# Mutating a minibinder against a Phytoplasma integrase domain

An aspartate in a loop of the target meets the starting binder in three ways: a hydrogen bond, a salt bridge and side-chain packing. The target is an integrase catalytic domain-containing protein from Phytoplasma, possibly just one domain of it, and the binder is a 64-residue protein with three helices. Every structure and every verdict on binding here is computed, not measured.

Target sequence: MQYYTEEMILNRQFLNLAKNMKATRPHQILCGGITEVYYQDKVLYVSVVLDTYSRKILAYYVSDYEGAPLIIDTIDKLNVFENDCIFHSYLKFPYYKLDVEEILETKNLIQSFEDRQGIQKGKSSPCTYLTSFFSSFKCECIYYGIPNPRTISKKVMIEAICKYMSYYNLERMHSSLNYATPDAFEKNILKS

Starting binder: RVRMTKRARKKLRRLQREMAPRIVAPQASGKDVTAAEYLAAYLRDSDDPDDRQIYAFLRDLQAP

Predicted starting complex, target first:
Amino acid sequence: MQYYTEEMILNRQFLNLAKNMKATRPHQILCGGITEVYYQDKVLYVSVVLDTYSRKILAYYVSDYEGAPLIIDTIDKLNVFENDCIFHSYLKFPYYKLDVEEILETKNLIQSFEDRQGIQKGKSSPCTYLTSFFSSFKCECIYYGIPNPRTISKKVMIEAICKYMSYYNLERMHSSLNYATPDAFEKNILKS
Amino acid sequence: RVRMTKRARKKLRRLQREMAPRIVAPQASGKDVTAAEYLAAYLRDSDDPDDRQIYAFLRDLQAP
């Protein structure tokens, strides 16, 4: 039986188009990622798309499944952007799947992957914005926001996550945005 | 800047696949060429309308 390693699959089409670049406007360089949230000895997957300019979460989806369907359900929530936009992620399952490439095309998104070796020391990457978001999310929504994860229901956990996403975009101020919220920062640039 | 057509975006995806082996960049002393820089240089002088759109997109990413 022929077997293709994950590395063999990953080497055929995957470039980092965002290396050493920093977004200069909204909807230019986006980053996608998935994190796990545990409850009752079970897992939920939280998939997000973050705009690296405004730090705004443009789309998210919470599910008990992973793989290409999770990413497709997340990307489906995006509007089609006026300008071509980079969608950057780590080079890992499920982002390299053909189904993901197909849904990104429907949104005028150009796929970019982080270098296989990861982020080089002292170099910027769109993925660092996502890491920062997930750190805040885990601390504020999960650690401080969920007092008993072993008994919380799936429904209540999802509701908490959804409330956090709204709080993050609309109320959470960021020093890197001159203490604006992500939504306010995006709207001020788009208005001008 | 005009948004790339679907045809131009598809061409960019094909170029990424085809050029990946060639983008093992030959680094001169301590200087790396990024994939976006390599592809932009490759397309710089093409008259193909799709290539012009791709080039503009790549140059816009590299703007300060």

That aspartate is target Asp84, and its binder partners are Met4, Arg9 and Phe57. Binder helix 1 runs past target Ile110, Glu105 and Glu101 to Leu15, which helix 2 also touches. Helix 3 lies against target Ile86, Met21 and Arg25.

## Valine in place of Arg3

Binder Arg3, in the opening loop, only grazes target Val80 through Asp84, along with Asn108. Predicted binding is about the same with valine, so the starting design stays. Valine brushes target Glu82, Asn83 and Asp84, while binder Arg9 loses its salt bridge to target Glu105. Neither that bridge nor the long side chain at position 3 seems essential.

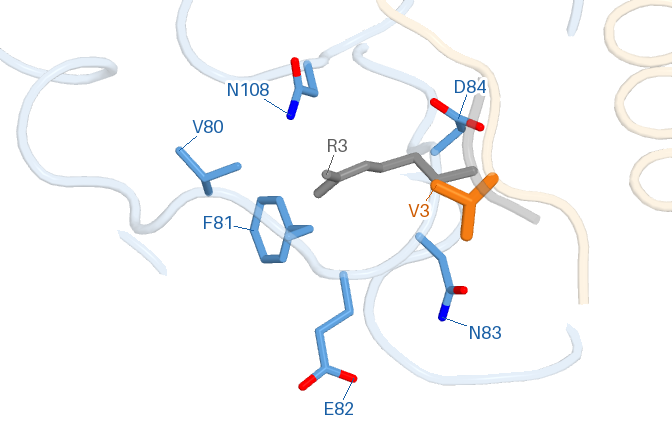
Valine in place of Arg3 near target Val80 through Asp84 and Asn108, with the old side chain gray, the new one orange and target residues blue. In every panel, a dashed line is a polar contact in that particular model; the text counts only contacts that most of the models share.

## Serine in place of Leu61

Leu61, on binder helix 3, rests against target Met21 and Ile86. The mutation is predicted to destabilize the complex and is dropped. Serine cannot be placed with confidence, but a small polar side chain probably covers this hydrophobic patch poorly.

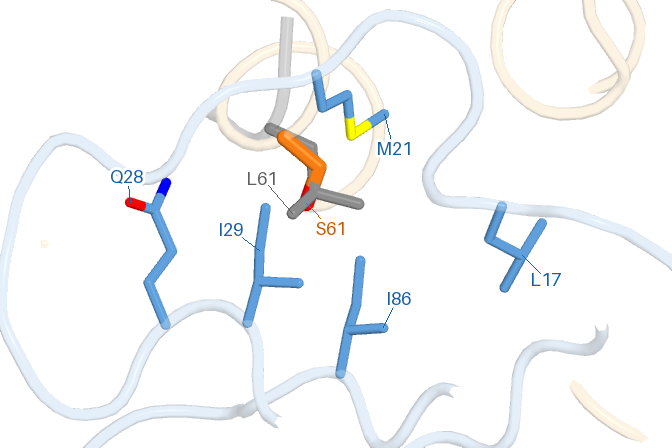
Serine in place of Leu61, with target Leu17, Met21, Gln28, Ile29 and Ile86.

## Leucine in place of Ile23

Ile23, on binder helix 1, leans on target Leu15. This variant is predicted to bind more weakly, so isoleucine stays. Leucine keeps the same partner, and binder Gln16 even gains a hydrogen bond to the backbone of target Gln111. The contacts do not explain the loss.

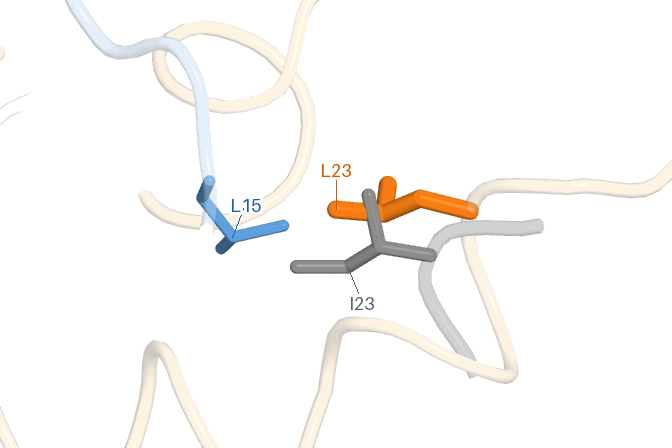
Leucine in place of Ile23, beside target Leu15.

## Glycine in place of Arg1

The binder's first residue makes only glancing contact with target Asn83. Glycine here is predicted to stabilize the complex, giving a new best design so far. Gly1 skims target Arg25 and Asn83, and binder Val2 gains a backbone-to-backbone hydrogen bond with target Asp84. A more flexible terminus may let that bond form, offsetting the packing lost between binder Arg9 and target Asn108, and between binder Leu12 and target Ile110.

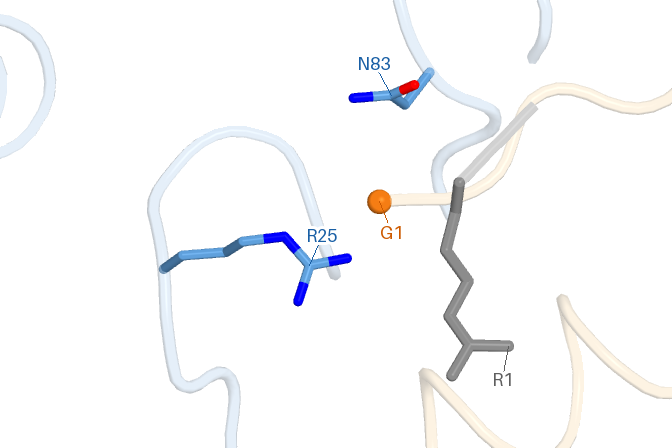
Glycine in place of Arg1 near target Arg25 and Asn83, with the old binder laid onto the new pose.

## Lysine in place of Arg3, glutamate in place of Val24

Binder Arg3 lightly touches target Glu82 through Asp84 and Asn108, while Val24, on helix 1, just reaches target Leu15. The double variant is predicted to bind more tightly, and both mutations carry forward. Lys3 keeps the same faint contacts, Glu24 settles against target Leu15, and binder Arg9 loses its salt bridge to target Glu105. Glutamate's longer side chain may supply useful packing, but the two effects cannot be separated.

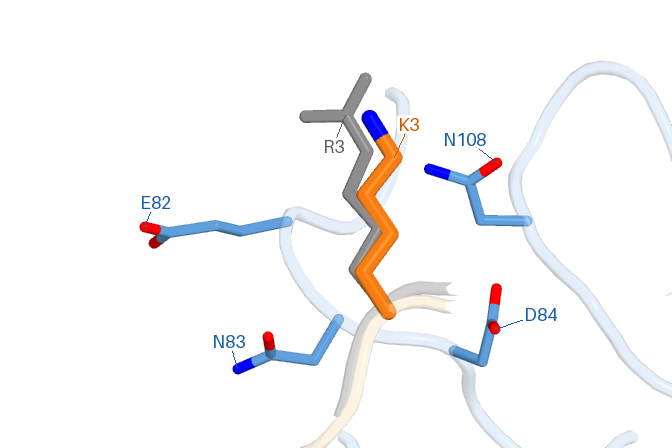
Lysine in place of Arg3, with target Glu82, Asn83, Asp84 and Asn108.

## Phenylalanine in place of Glu24, arginine in place of Asp45

Binder Glu24 lies against target Leu15, and Asp45, in a binder loop, has no lasting target contact. Together the mutations are predicted to destabilize the complex severely, and neither is kept. The binder adopts a different pose, with Phe24 against target Cys141, Lys163, Tyr164 and Tyr167 and Arg45 still unengaged. An exposed aromatic ring may favor this other patch, though the charge reversal could also contribute.

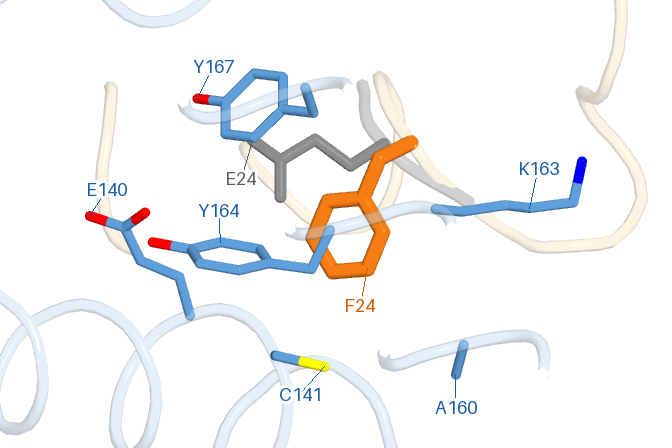
Phenylalanine in place of Glu24 near target Cys141, Lys163, Tyr164 and Tyr167, with the old binder laid onto the new pose.

## Aspartate in place of Arg13, phenylalanine in place of Pro21

Both positions are on binder helix 1, where Arg13 now rests on target Phe14 and Pro21 has no consistent partner. This variant is predicted to bind far more weakly and is discarded. Neither new residue holds a target contact. Binder Arg9 also loses its hydrogen bond to target Asn108, and binder Ala20 leaves target Leu15. Aspartate may be repelled by target Glu101, or replacing proline may reshape the helix.

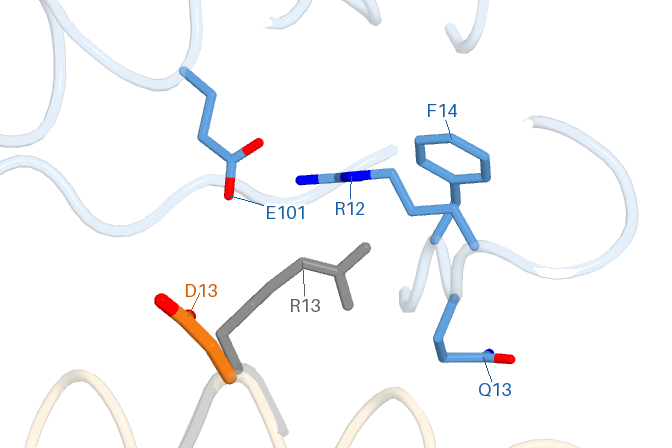
Aspartate in place of Arg13, with target Arg12, Gln13, Phe14 and Glu101.

## Glutamine in place of Arg13, methionine in place of Leu61

Binder Arg13 contacts target Phe14, and binder Leu61 covers target Met21 and Ile86. The pair is predicted to destabilize the complex, so the best design so far stands. Gln13 only brushes target Glu101, while Met61 keeps leucine's partners and adds target Gln28. Binder Phe57 slips off target Ile86, and binder Gln62 off target Met21. The missing arginine, disturbed packing along helix 3, or both could be responsible.

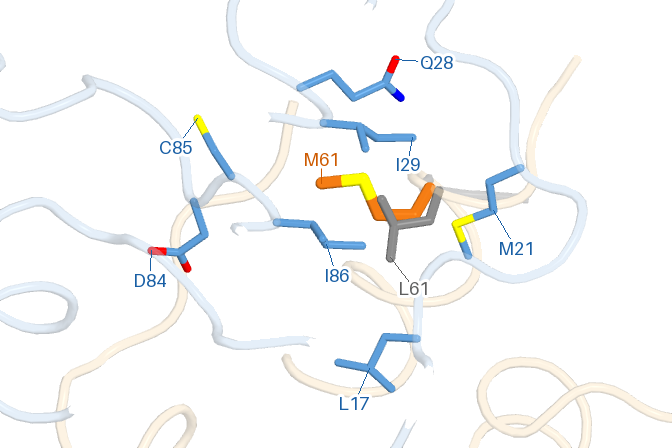
Methionine in place of Leu61, with target residues including Met21, Gln28 and Ile86.

## Arginine in place of Ala41

Ala41, on binder helix 2, makes no sustained contact with the target. With arginine the binder is predicted to bind more weakly, and alanine stays. Arg41 finds no partner either, although binder Asp32 gains a salt bridge to target Lys123. These contacts leave the result unexplained.

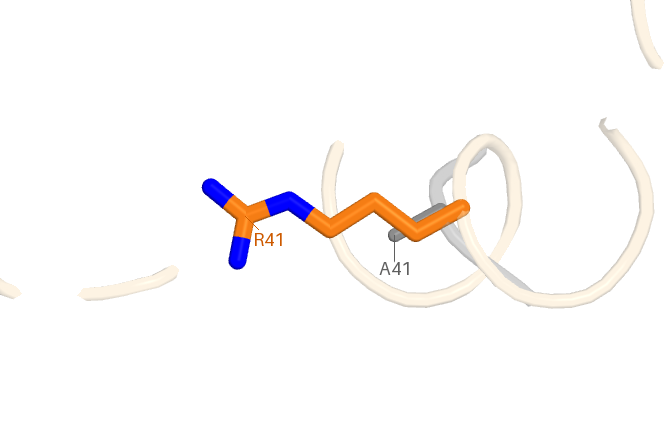
Arginine in place of Ala41, with no target residue close enough to draw.

## Threonine in place of Asp47

Asp47 sits in a binder loop away from the interface. Predicted stability is essentially unchanged, and the mutation is not adopted. Threonine is also out of the target's reach, which probably accounts for the indifference.

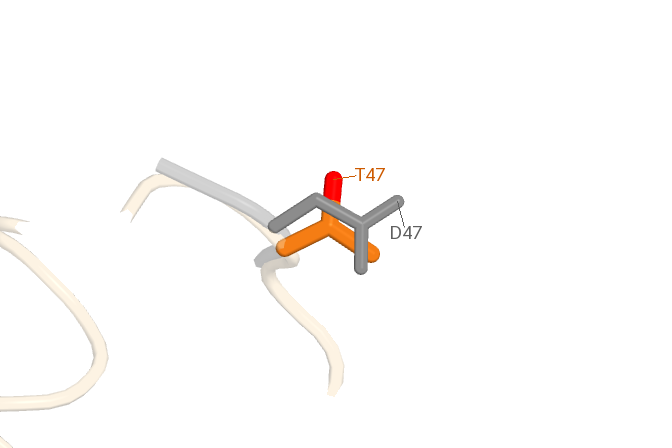
Threonine in place of Asp47, with no target residue near enough to show.

## Alanine in place of Asp60

Asp60, on binder helix 3, forms a salt bridge with target Arg25. Alanine is predicted to destabilize the complex greatly, so aspartate remains. The methyl group merely grazes target Gln28 and cannot pair with a positive charge. Since this is a single mutation, the lost bridge is the likely cause.

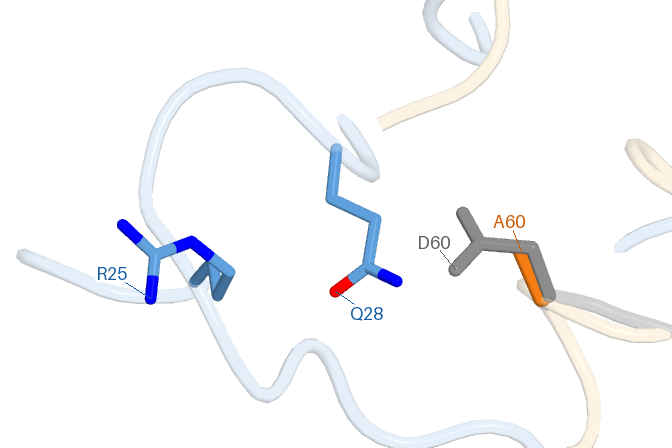
Alanine in place of Asp60, with target Arg25 and Gln28.

## Valine in place of Leu39

Leu39, on binder helix 2, just reaches target Leu15 and Leu17. The valine variant is predicted to bind more weakly and is set aside. The shorter side chain has no reliable target contact. Even light hydrophobic cover may matter here, and valine's branch near the backbone also suits helices less well.

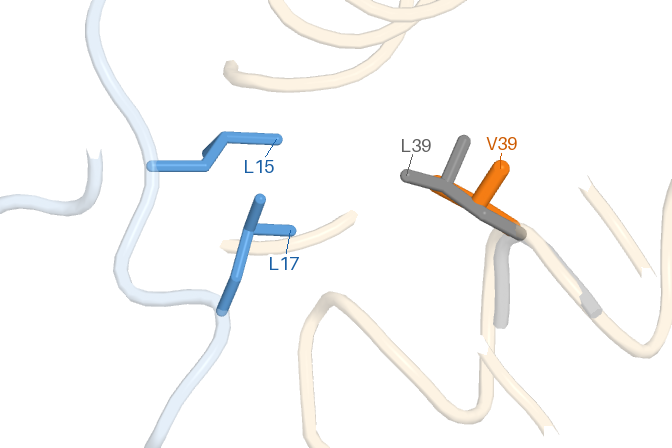
Valine in place of Leu39, with target Leu15 and Leu17.

## Asparagine in place of Glu24

Glu24, on binder helix 1, sits against target Leu15. With asparagine the design is predicted to bind more tightly, and it becomes the best design so far. Asn24 forms hydrogen bonds to the backbone of target Asn11 and Phe14, and binder Ile23 regains its packing on target Leu15. A short neutral amide can both donate and accept hydrogen bonds, which probably suits this exposed backbone better than a carboxylate does.

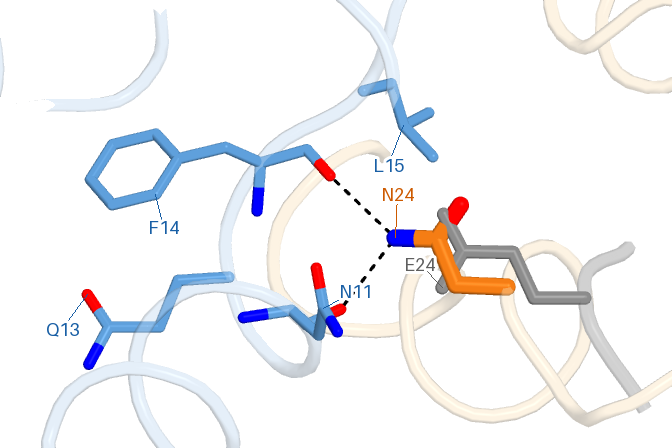
Asparagine in place of Glu24, with target Asn11, Gln13, Phe14 and Leu15.

## Phenylalanine in place of Tyr38

Tyr38, on binder helix 2, has no regular partner on the target. Removing its hydroxyl leaves predicted binding about level, and tyrosine stays. Phe38 is likewise off the interface, so the hydroxyl appears to matter little.

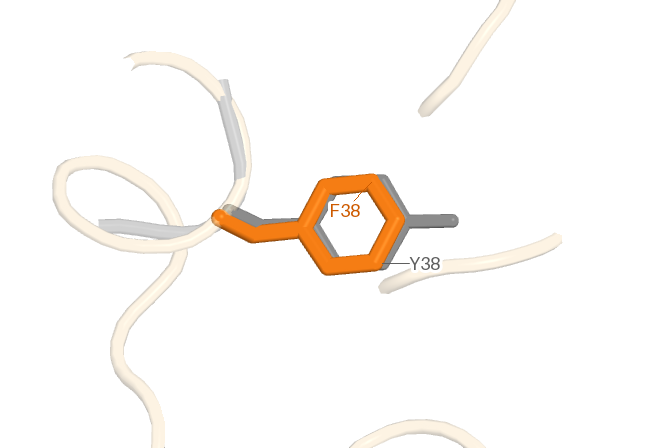
Phenylalanine in place of Tyr38, with no target residue close enough to draw.

## Tyrosine in place of Phe57

Phe57, on binder helix 3, nestles against target Asp84, Ile86 and Ile110. Tyrosine is predicted to destabilize the complex and is not kept. Its ring retains Asp84 and Ile110 but loses Ile86, suggesting that the hydroxyl fits poorly in a largely hydrophobic site. Salt bridges gained from binder Arg9, Arg17 and Asp32 to target Glu105, Glu101 and Lys123, respectively, apparently fail to compensate.

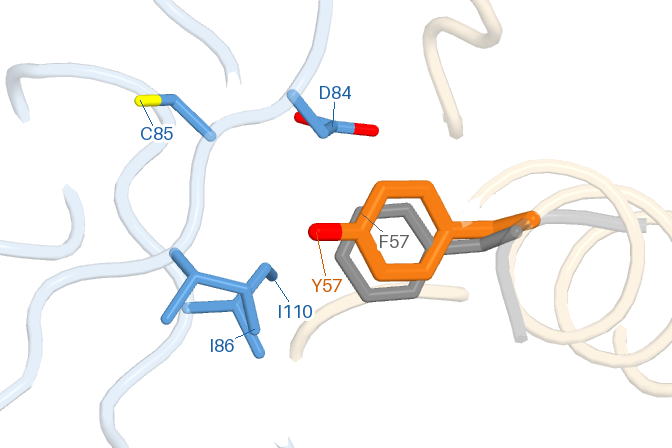
Tyrosine in place of Phe57, with target Asp84, Cys85, Ile86 and Ile110.

## Arginine in place of Lys6

Lys6, early in binder helix 1, has no persistent target contact. The variant is predicted to bind about as tightly as before, so lysine remains. Arg6 does form a salt bridge with target Glu105, but the attraction may only repay the cost of drawing both charges away from water.

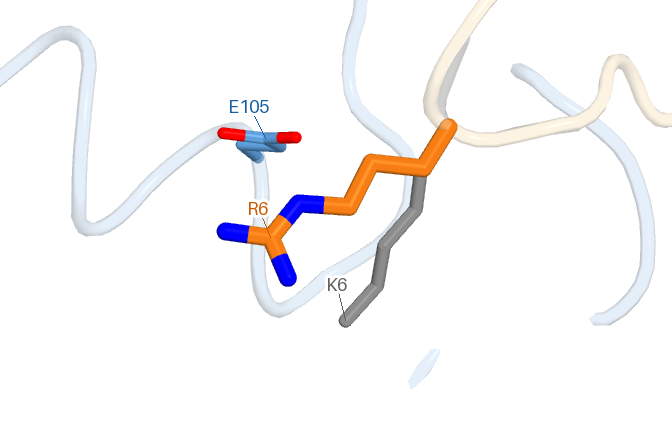
Arginine in place of Lys6, beside target Glu105.

## Arginine in place of Lys10

One turn along the same helix, binder Lys10 brushes target Glu105. The mutation makes no clear difference to predicted stability and is left out. Arg10 keeps the same charge and faint contact, which may explain the tie, although binder Arg13 loses packing against target Glu101.

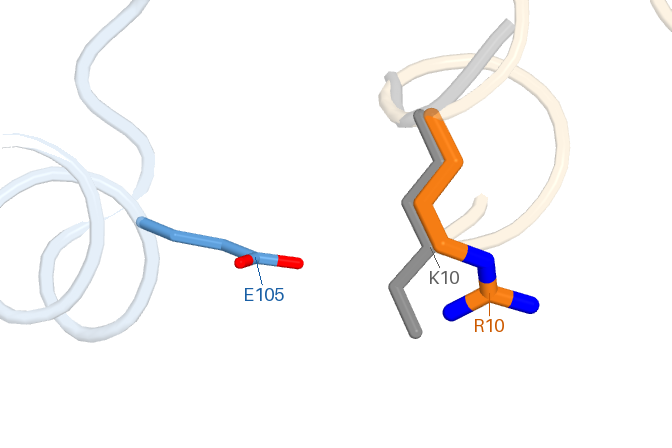
Arginine in place of Lys10, beside target Glu105.

## Isoleucine in place of Val33

Val33 lies in a binder loop without a stable target contact. Predicted binding holds roughly steady with isoleucine, and valine stays. Ile33 also remains clear of the target. A salt bridge appears between binder Asp32 and target Lys123, seemingly to little effect.

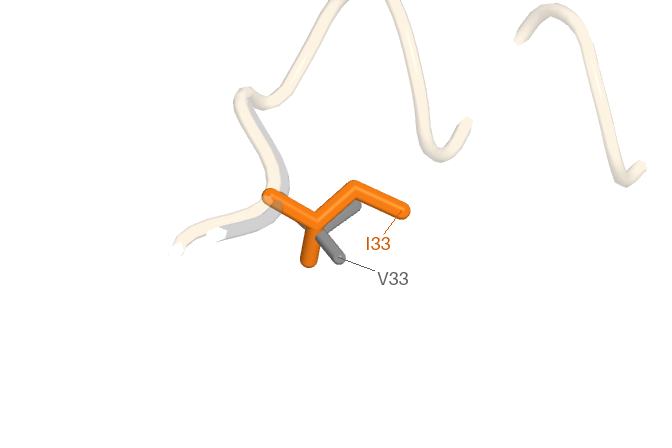
Isoleucine in place of Val33, with no target residue near enough to show.

## The final design

The best design overall carries glycine in place of Arg1, lysine in place of Arg3 and asparagine in place of Val24. It is predicted to bind far more tightly than the starting design, and its interface is modelled with confidence.

Final binder: GVKMTKRARKKLRRLQREMAPRINAPQASGKDVTAAEYLAAYLRDSDDPDDRQIYAFLRDLQAP

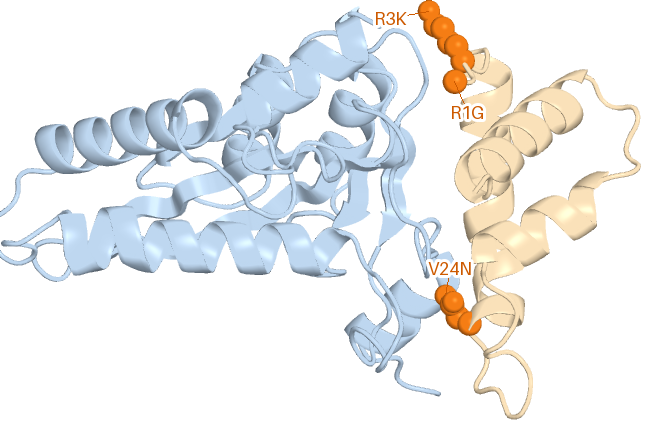
The whole final complex, with the target pale blue, the binder pale orange and the side chains that differ from the start as orange spheres.

## What this target wants from a binder

The predictions favor hydrophobic packing beside a charge pair on binder helix 3. Phe57 covers target Ile86 and Ile110, Leu61 covers target Met21 and Ile86, and Asp60 pairs with target Arg25. Removing that carboxylate has the largest predicted cost of any single mutation tried.

Around target Leu15, the models prefer aliphatic side chains of suitable shape and reach, such as binder Ile23 and Leu39, with a small amide at binder position 24 to bond to the target's backbone. At target Asp84, they favor a binder terminus that starts with glycine and offers backbone hydrogen bonds from Val2 and Met4, alongside the salt bridge from Arg9. Binder Arg13, which meets target Gln13, Phe14 and Glu101 in the final model, looks worth keeping, though it is never mutated alone.

The predictions argue against hydroxyl-bearing replacements at binder positions 57 and 61, a shorter side chain at 39 and arginine at 41. Less certainly, because the evidence comes from paired mutations, they disfavor an acid at 13 and aromatic rings at 21 or 24. Extra salt bridges to target Glu105 or Lys123 bring no evident predicted gain, so the hydrophobic fit, the backbone hydrogen bonds and the pairing with target Arg25 come first.